The target in these notes is a DUF3823 domain-containing protein from the bacterium Hymenobacter, and the sequence used may be a single domain of it. The binder is a nanobody, the single-domain antibody fragment known as a VHH. Every structure, contact and ranking described here was computed, and nothing was measured in a laboratory.

Target sequence: MNLFRLAYSIGGLGLLATSLSACLKAPEYSTTPSISFNDIQDIRIQPKQAGGQPLDSIRMTINYQDGDGDLGLTSDERKNPPYDYQKGANKFYNNFFVEPFVRNTVTGKYESVVSKGLTTAGAYNGAFPHPTTTTDSKAAPIKGTLTYAPIAFGLGDIFQPRDSVRFEISIADRALHVSNTITTRSVYILPR

Starting nanobody: QVQLVESGGGLVQTGDSLRLSCAASGRTFIIQWLGWFRQAPGKERELVAAIRRLLDKTYYADFAKGRFTISRDNAKNMLYLRMSSLKPEDTAVYYCAANPTVPFFDYEEGYDYWGQGTQVTVSS

Backbone model:
């Protein structure tokens, strides 16, 4: 596996791929991205004024792997097909897909806030930029972590005090391959 | 459902300031962005400014930067647009709008809830 990690090395991986492929069973990443859960943070923000609404600011971190390294979208890429807005009809205007769930205390099951009619499908989706800055533009495996943070809730809005909540996450590459879906660890919503 | 009602429009002179208000009611907790749009006669409706309901994030159209300020008071369910250094080109019907999604803040189609509009007329 150390030899496979040299795959992120421009010269070393290229030579390995041409000369050693028959003799080594190097693992290959799929060209479809795969993800796993890394971490979730709930940052409670107290209001500045007495009687104001507390907020929960959510940061989500995932681990990713992608066999051809085509993750991320720039602002310029999102101006053009296949990533353009298309009057809100294009799922792939975004590349980070997230859905909030809340535990039903009677059934013990987590229920989508969309299915409960509390918000619109895709309301918390967004885009992340290219995760690598390497000048090697050839299709090459990448792995790393990605943090997604534009999500906030006011206490008592969608989530109530003492709710247990979690998020389902998937991502897309620029070839429009959608990853597996993962579920975060549960987050307990602190009372006021 | 969210209801929005604008007020504060009127006739002013070039160089004046004016503050528009918008009262939100109903299921206001679903709102991700609040926005002001305007439509001049014979022109398409255009975004003026938008603000996240819960976070301190704003967007301004280029023509509004430096002259207009969007703000909100969540305790009162109010949205405001302070317009200064008004020009005849700012003459339009101004609309308050609410958007239940995070990613579509600058697209009219992302705003599901609209007020009836308030006329602003800036004379020479």
């Amino acid at each position: 596996m150390n030899l496979f990690r040299l795959a992120y090395s421009i010269g070393g991986l290229g030579l390995l791929a041409t000369s050693l492929s028959a003799c080594l069973k190097a693992p290959e990443y799929s060209t479809t991205p795969s993800i796993s859960f890394n971490d979730i943070q709930d940052i409670r923000i107290q209001p500045k004024q007495a009687g104001g609404q507390p907020l929960d600011s959510i940061r989500m971190t995932i681990n990713y792997q992608d066999g051809d390294g085509d993750l991320g979208l720039t602002s310029d890429e999102r101006k053009n097909p296949p990533y353009d807005y298309q009057k809100g009809a294009n799922k792939f205007y975004n590349n980070f897909f997230v859905e909030p769930f809340v535990r039903n205390t009677v059934t013990g099951k987590y229920e989508s806030v969309v299915s409960k009619g509390l918000t619109t499908a895709g309301a918390y989706n967004g885009a992340f930029p290219h995760p690598t800055t390497t000048t090697d533009s050839k299709a090459a495996p990448i792995k790393g972590t990605l943090t997604y943070a534009p999500i906030a809730f006011g206490l008592g809005d969608i989530f109530q005090p003492r709710d247990s909540v979690r998020f389902e996450i998937s991502i897309a590459d620029r070839a429009l391959h959608v990853s597996n879906t993962i579920t975060t660890r549960s987050v307990y919503i602190l009372p006021r | 459902q969210v209801q929005l009602v604008e007020s504060g429009g009127g006739l002013v002179q070039t160089g004046d300031s004016l503050r528009l208000s918008c009262a939100a009611s109903g299921r206001t907790f679903i709102i991700q962005w609040l926005g002001w749009f305007r439509q001049a006669p014979g022109k398409e409706r255009e975004l003026v400014a938008a603000i996240r309901r819960l976070l301190d994030k704003t967007y301004y159209a280029d023509f509004a930067k430096g002259r207009f300020t969007i703000s909100r008071d969540n305790a009162k369910n109010m949205l405001y647009l302070r317009m200064s250094s008004l020009k005849p080109e700012d003459t339009a019907v101004y609309y308050c709008a609410a958007n239940p999604t995070v990613p579509f803040f600058d697209y009219e189609e992302g705003y599901d809830y609209w007020g009836q509009g308030t006329q602003v007329t800036v004379s020479s």

Residues in both chains are numbered sequentially along the sequences shown, not by an antibody scheme.

The site combines strand residues, including Leu55, Ala152 and Phe153, with several loops. It offers a greasy patch around Leu55, Ala152 and Phe153, an acidic residue at Asp157, a loop running from Gly117 to Gly126, and a pair of aromatic rings, Tyr85 and Tyr93, close to the basic residues Arg78 and Lys87.

In the starting model, all three CDRs of the nanobody touched this site. From CDR1, Arg27 hydrogen-bonded to the backbone of target Gly117, Phe29 lay against Asp157 and Ile158, and Gln32 met Tyr124. From CDR2, Arg52 hydrogen-bonded to the backbone of Pro150, Arg53 formed a salt bridge with Asp157, and Leu54 and Leu55 covered the greasy patch. From CDR3, Thr101 and Val102 met Ala123, while Phe104 and Tyr107 sat against Tyr85 and Tyr93. Each design below was compared with the running best, which at first was this starting nanobody.

The first design carried the CDR2 mutation Arg53→Thr, and it ranked far worse than the starting nanobody. The arginine had paired with target Asp157, whereas the threonine could not be placed with confidence. Threonine has no charge, so the loss of a positive group beside an acidic residue is a likely reason. The running best did not change.

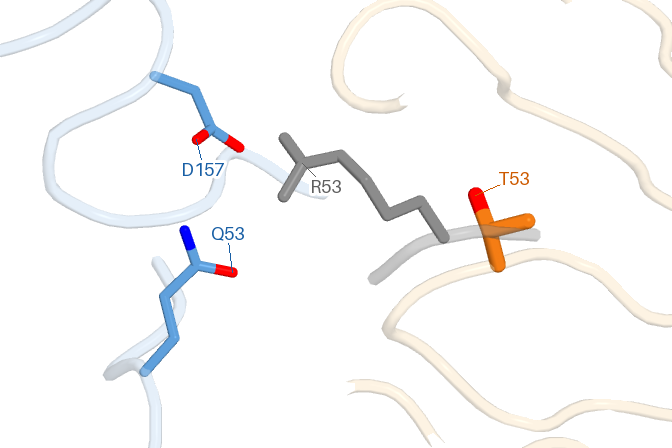
Close-up of Arg53→Thr with target residues Gln53 and Asp157; the old side chain is gray, the new one orange and the target blue. In every panel, a dashed line is a polar contact in that particular model; only those that persist from model to model count as bonds in the text.

Next came Pro103→Gln, in CDR3, which ranked better. The proline had made only marginal contact with the target around Tyr93, Asn94 and Ala123. The glutamine lay against target Gly126, and elsewhere in CDR3 the backbone of Glu109 gained a hydrogen bond to Tyr85. A longer side chain probably reached the target where proline had not. This design became the running best, so Gln103 was carried forward.

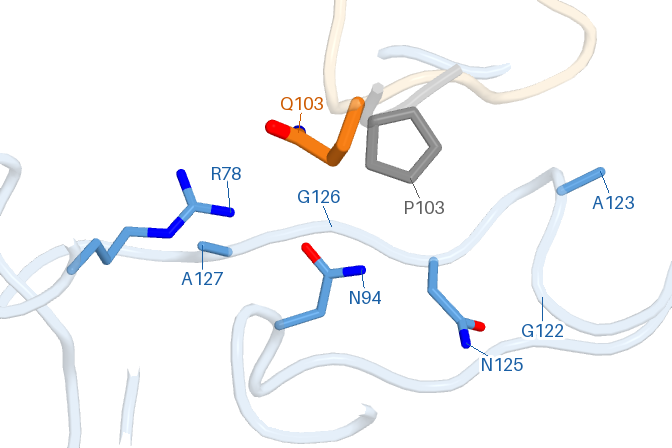
Close-up of Pro103→Gln with target residues Arg78, Asn94, Gly122, Ala123, Asn125, Gly126 and Ala127.

With Thr101→Ser, also in CDR3, the design ranked worse. Thr101 had rested against target Ala123, and the serine only grazed it. Serine is threonine without its methyl group, so the loss of that small greasy contact may explain the drop. Thr101 was kept.

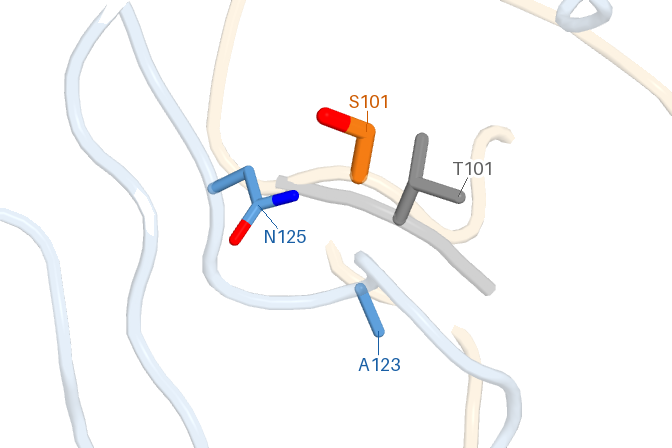
Close-up of Thr101→Ser with target residues Ala123 and Asn125.

Position 53 was then revisited with Arg53→Lys, and this design ranked about the same as the running best. The salt bridge to Asp157 was no longer seen, and the lysine had no steady contact with the target. Yet lysine keeps the positive charge that threonine lacks, and a general attraction to the acidic residue could be enough to hold the ranking. With no gain, the running best still had Arg53.

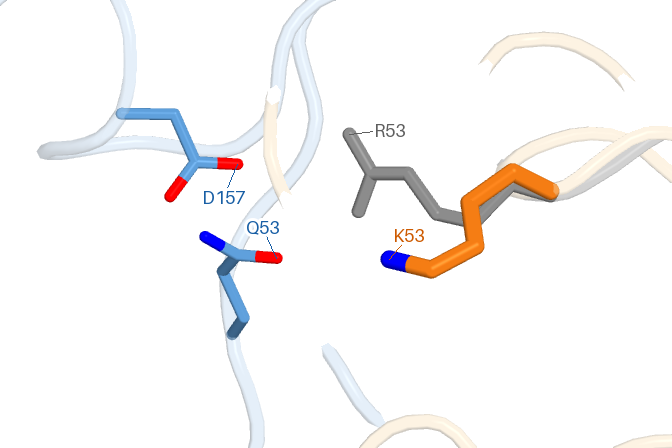
Close-up of Arg53→Lys with target residues Gln53 and Asp157.

Leu54→Thr, in CDR2, ranked far worse. The leucine had covered target Leu55, Ala152 and Phe153, a thoroughly greasy surface, while the model gave no trustworthy position for the threonine. Threonine is smaller and more polar, which probably suits this patch poorly. Leu54 stayed.

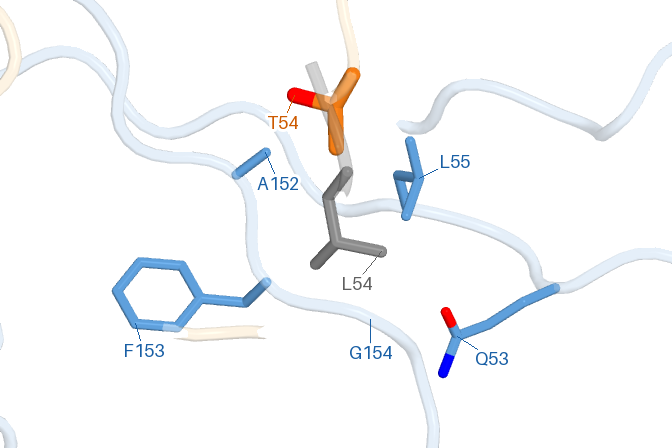
Close-up of Leu54→Thr with target residues Gln53, Leu55, Ala152, Phe153 and Gly154.

One position along from Arg53, the mutation Arg52→Leu also ranked worse. The side chain of Arg52 had hydrogen-bonded to the backbone of target Pro150, and the leucine found no lasting contact. A leucine side chain cannot form hydrogen bonds, so the loss of that bond is a plausible cause. The design was set aside.

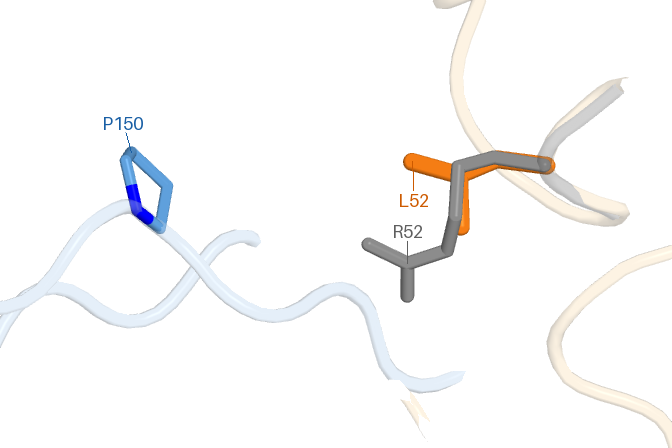
Close-up of Arg52→Leu with target residue Pro150.

Leu55→Tyr, at the other CDR2 leucine, ranked far worse. In the running best, the binder's Leu55 lay against target Pro150 and Ala152; the tyrosine touched the target's own Leu55 along with Ala152. Nearby, the binder's Phe29 lost its contact with Ile158, and Leu54 lost Ala152. The bulkier ring may have crowded its neighbors out of place. The running best was unchanged.

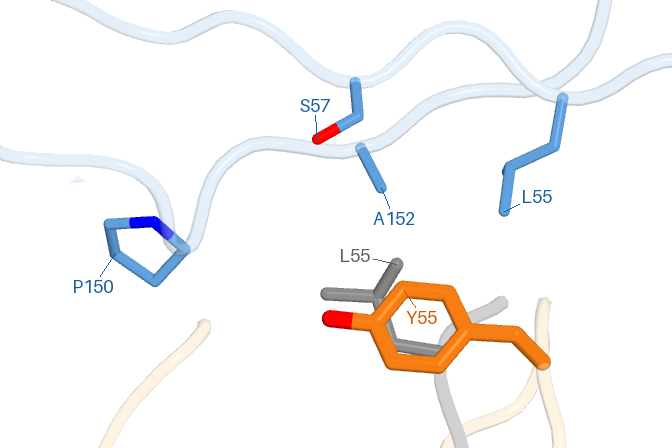
Close-up of Leu55→Tyr with target residues Leu55, Ser57, Pro150 and Ala152.

The CDR3 mutation Gly110→Pro ranked far worse, and here the whole predicted pose shifted. The backbone of Gly110 had hydrogen-bonded to target Tyr85, while the proline instead lay against Tyr85 and Tyr93. Some contacts appeared, including a salt bridge between the binder's Asp56 and target Lys48 and packing of Phe105 on Arg78 and Ala127. Others vanished: Thr101 and Val102 both let go of Ala123, and Gln103 left Gly126. Proline is much more rigid than glycine, so the loop may have been unable to keep its earlier shape. Gly110 was retained.

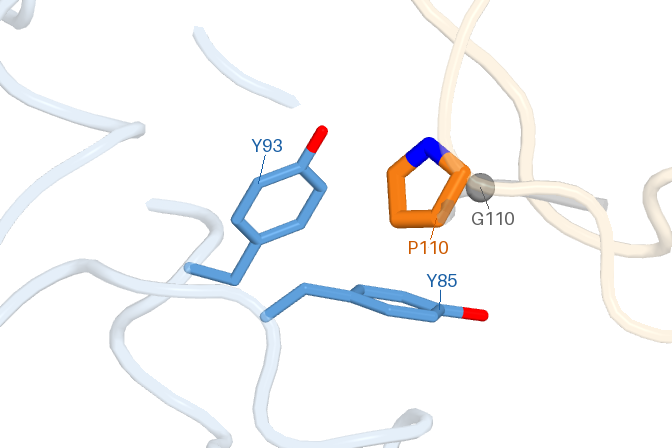
Close-up of Gly110→Pro with target residues Tyr85 and Tyr93, the old binder laid onto the new pose.

Leu54→Pro ranked far worse. Leucine's contacts with Leu55, Ala152 and Phe153 of the target gave way to a proline whose placement was uncertain. Proline is greasy too, but it is shorter and stiffer, and probably covers the patch less well. The running best kept its leucine.

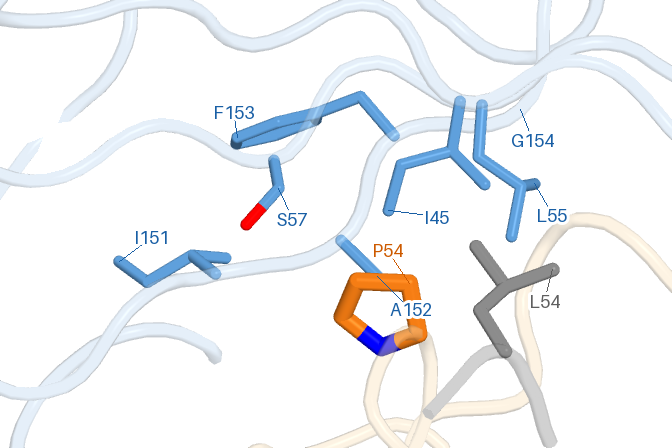
Close-up of Leu54→Pro with target residues Ile45, Leu55, Ser57, Ile151, Ala152, Phe153 and Gly154.

At position 103, Gln103→Gly ranked better. The glutamine's packing on target Gly126 was gone, and in its place the glycine formed a hydrogen bond, backbone to backbone, with Asn125. Glycine's small size and flexibility may have let the two chains meet this way. The design became the running best, now with Gly103.

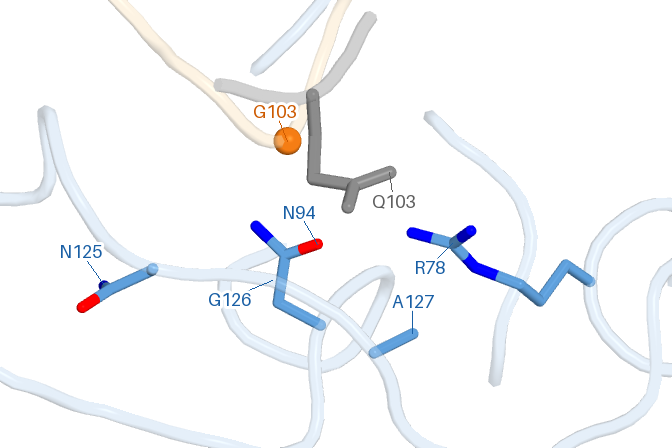
Close-up of Gln103→Gly with target residues Arg78, Asn94, Asn125, Gly126 and Ala127.

Pro100→Leu, near the start of CDR3, left the ranking about the same. Proline and leucine alike made only slight contact with target Thr120 and Ala123, though the binder's Glu109 lost its packing on Lys87. A side chain so little engaged probably has little to contribute. Pro100 remained.

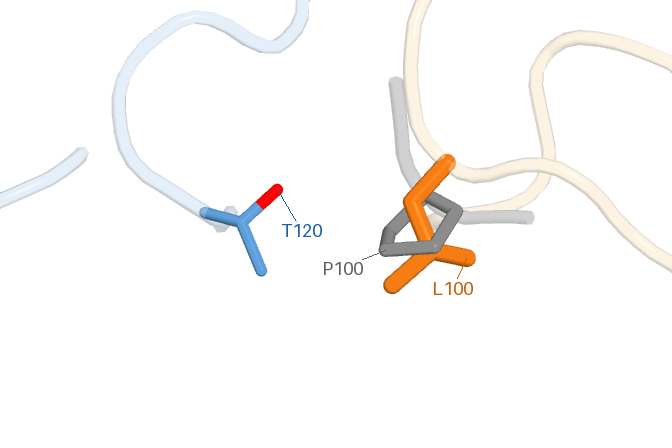
Close-up of Pro100→Leu with target residue Thr120.

Thr101→Ser was then tested again, this time alongside Gly103, and it ranked far worse. As before, the serine had little hold on target Ala123. This time the Arg52 hydrogen bond to the backbone of Pro150 and the packing of Val102 on Pro150 disappeared as well. The missing methyl group is again the simplest explanation, though the contacts do not show why the effect spread. Thr101 stayed in place.

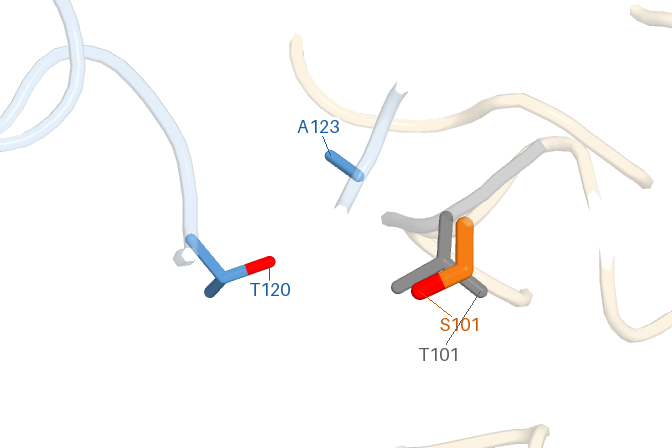
Close-up of Thr101→Ser, made with Gly103 present, with target residues Thr120 and Ala123.

With Leu54→Phe, the design ranked far worse. The phenylalanine still touched target Leu55, Ala152 and Phe153, and reached Gly154 too, so the contacts do not explain the result. The larger, flatter ring may simply fit less comfortably than leucine. The running best did not move.

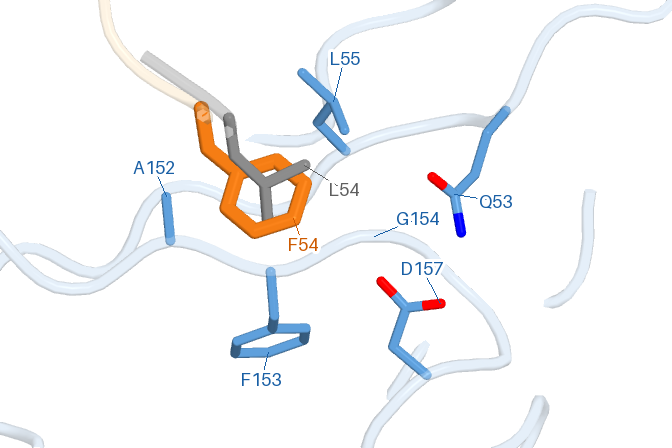
Close-up of Leu54→Phe with target residues Gln53, Leu55, Ala152, Phe153, Gly154 and Asp157.

Leu54→Pro, repeated with Gly103 in the binder, ranked far worse once more. Again the leucine's greasy contacts were replaced by a proline without a dependable position. The same inference holds: proline is a poor stand-in for leucine's longer, more flexible side chain.

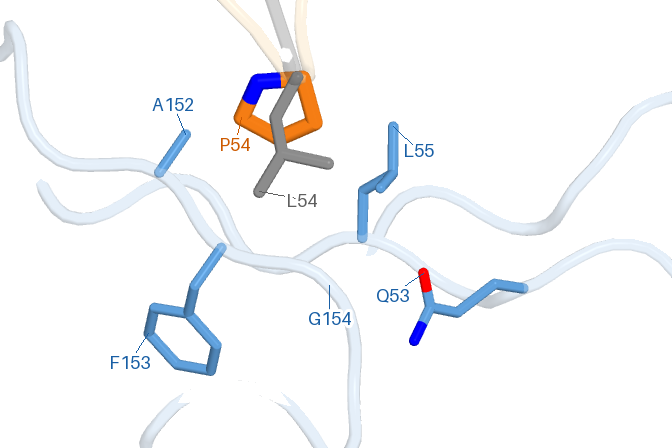
Close-up of Leu54→Pro, made with Gly103 present, with target residues Gln53, Leu55, Ala152, Phe153 and Gly154.

Leu55→Asn ranked far worse. The leucine had rested on target Ala152, and the asparagine could not be placed reliably. Swapping a greasy side chain for a polar one beside alanine is a likely reason. Leu55 was kept.

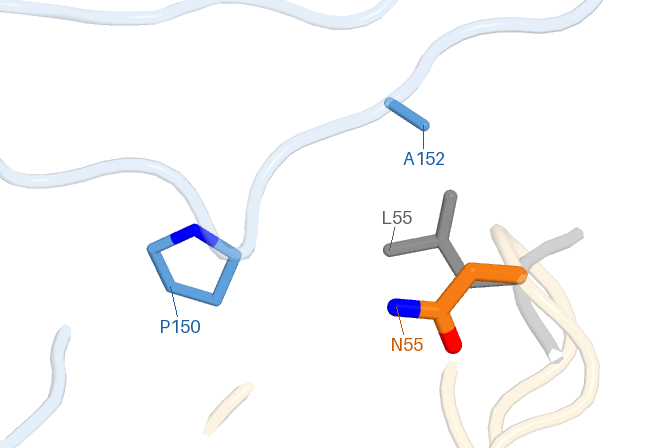
Close-up of Leu55→Asn with target residues Pro150 and Ala152, the variant laid onto the earlier design's pose.

Gly103→Asn ranked better. The glycine's backbone bond with target Asn125 was replaced by contacts from the asparagine side chain: hydrogen bonds to Arg78, to Asn94 and to the backbone of Asn125, plus packing on Tyr93. Around it, Arg27 gained a hydrogen bond to the backbone of Leu118, and Phe105 took over from Phe104 against Tyr85 and Tyr93, while Tyr107 lost Tyr93. Asparagine's polar side chain probably suits these polar neighbors. The design became the running best, with Asn103.

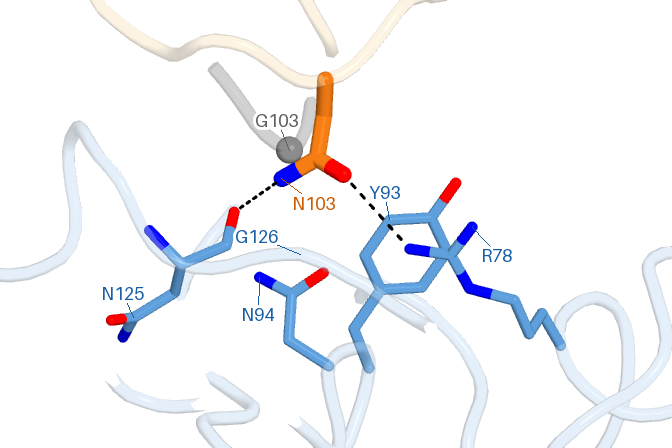
Close-up of Gly103→Asn with target residues Arg78, Tyr93, Asn94, Asn125 and Gly126.

Leu54→Pro, now made with Asn103 present, ranked far worse. The contacts with Leu55, Ala152 and Phe153 were lost from the model, and the proline's position was again unclear. The outcome was the same beside glutamine, glycine and asparagine at position 103, so it does not appear to depend on that neighbor.

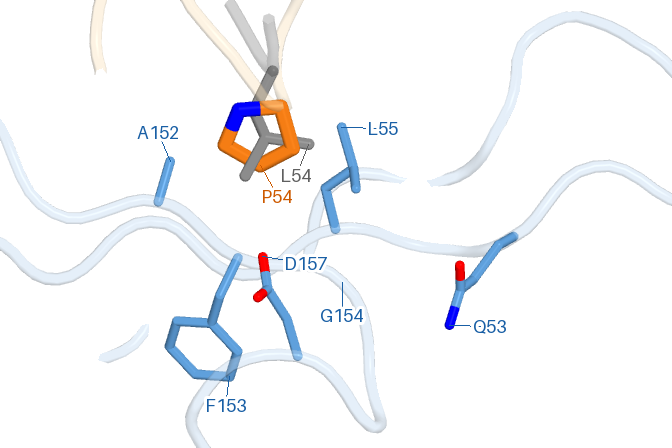
Close-up of Leu54→Pro, made with Asn103 present, with target residues Gln53, Leu55, Ala152, Phe153, Gly154 and Asp157.

The overall best was therefore the design with Asn103, which differs from the starting nanobody only at that position. It ranked far better than the start, and its interface was modelled with confidence.

Final nanobody: QVQLVESGGGLVQTGDSLRLSCAASGRTFIIQWLGWFRQAPGKERELVAAIRRLLDKTYYADFAKGRFTISRDNAKNMLYLRMSSLKPEDTAVYYCAANPTVNFFDYEEGYDYWGQGTQVTVSS

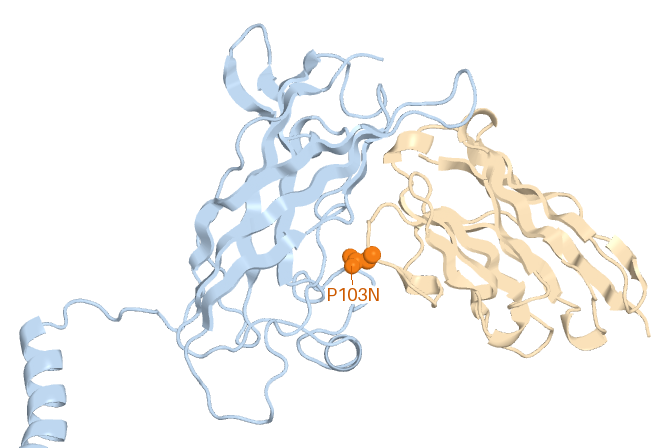
The whole final complex, with the target in pale blue, the binder in pale orange and the side chain that differs from the start shown as orange spheres.

What does this target want from a binder? The predictions favor leucine at binder positions 54 and 55, against the greasy patch of Leu55, Ala152 and Phe153. Polar replacements ranked far worse at both positions, but so did proline and phenylalanine at 54 and tyrosine at 55, so the fit seems to matter as well as the greasiness. At position 53, facing Asp157, they favor a positive charge: lysine held level with arginine, while threonine did not. Arg52 is worth keeping for its hydrogen bond to the backbone of Pro150, although only leucine was tried in its place.

In CDR3, threonine at 101 is favored over serine against Ala123. Position 103 had the most to gain. Glutamine ranked above proline, glycine above glutamine, and asparagine above glycine, which points to a compact polar side chain near Arg78, Asn94 and Asn125. Gly110 is best left alone, at least as far as proline is concerned, while position 100 seems tolerant. The aromatic residues facing Tyr85 and Tyr93, along with Arg27 and Phe29, appear in the final interface but were never mutated, so their importance remains an open question.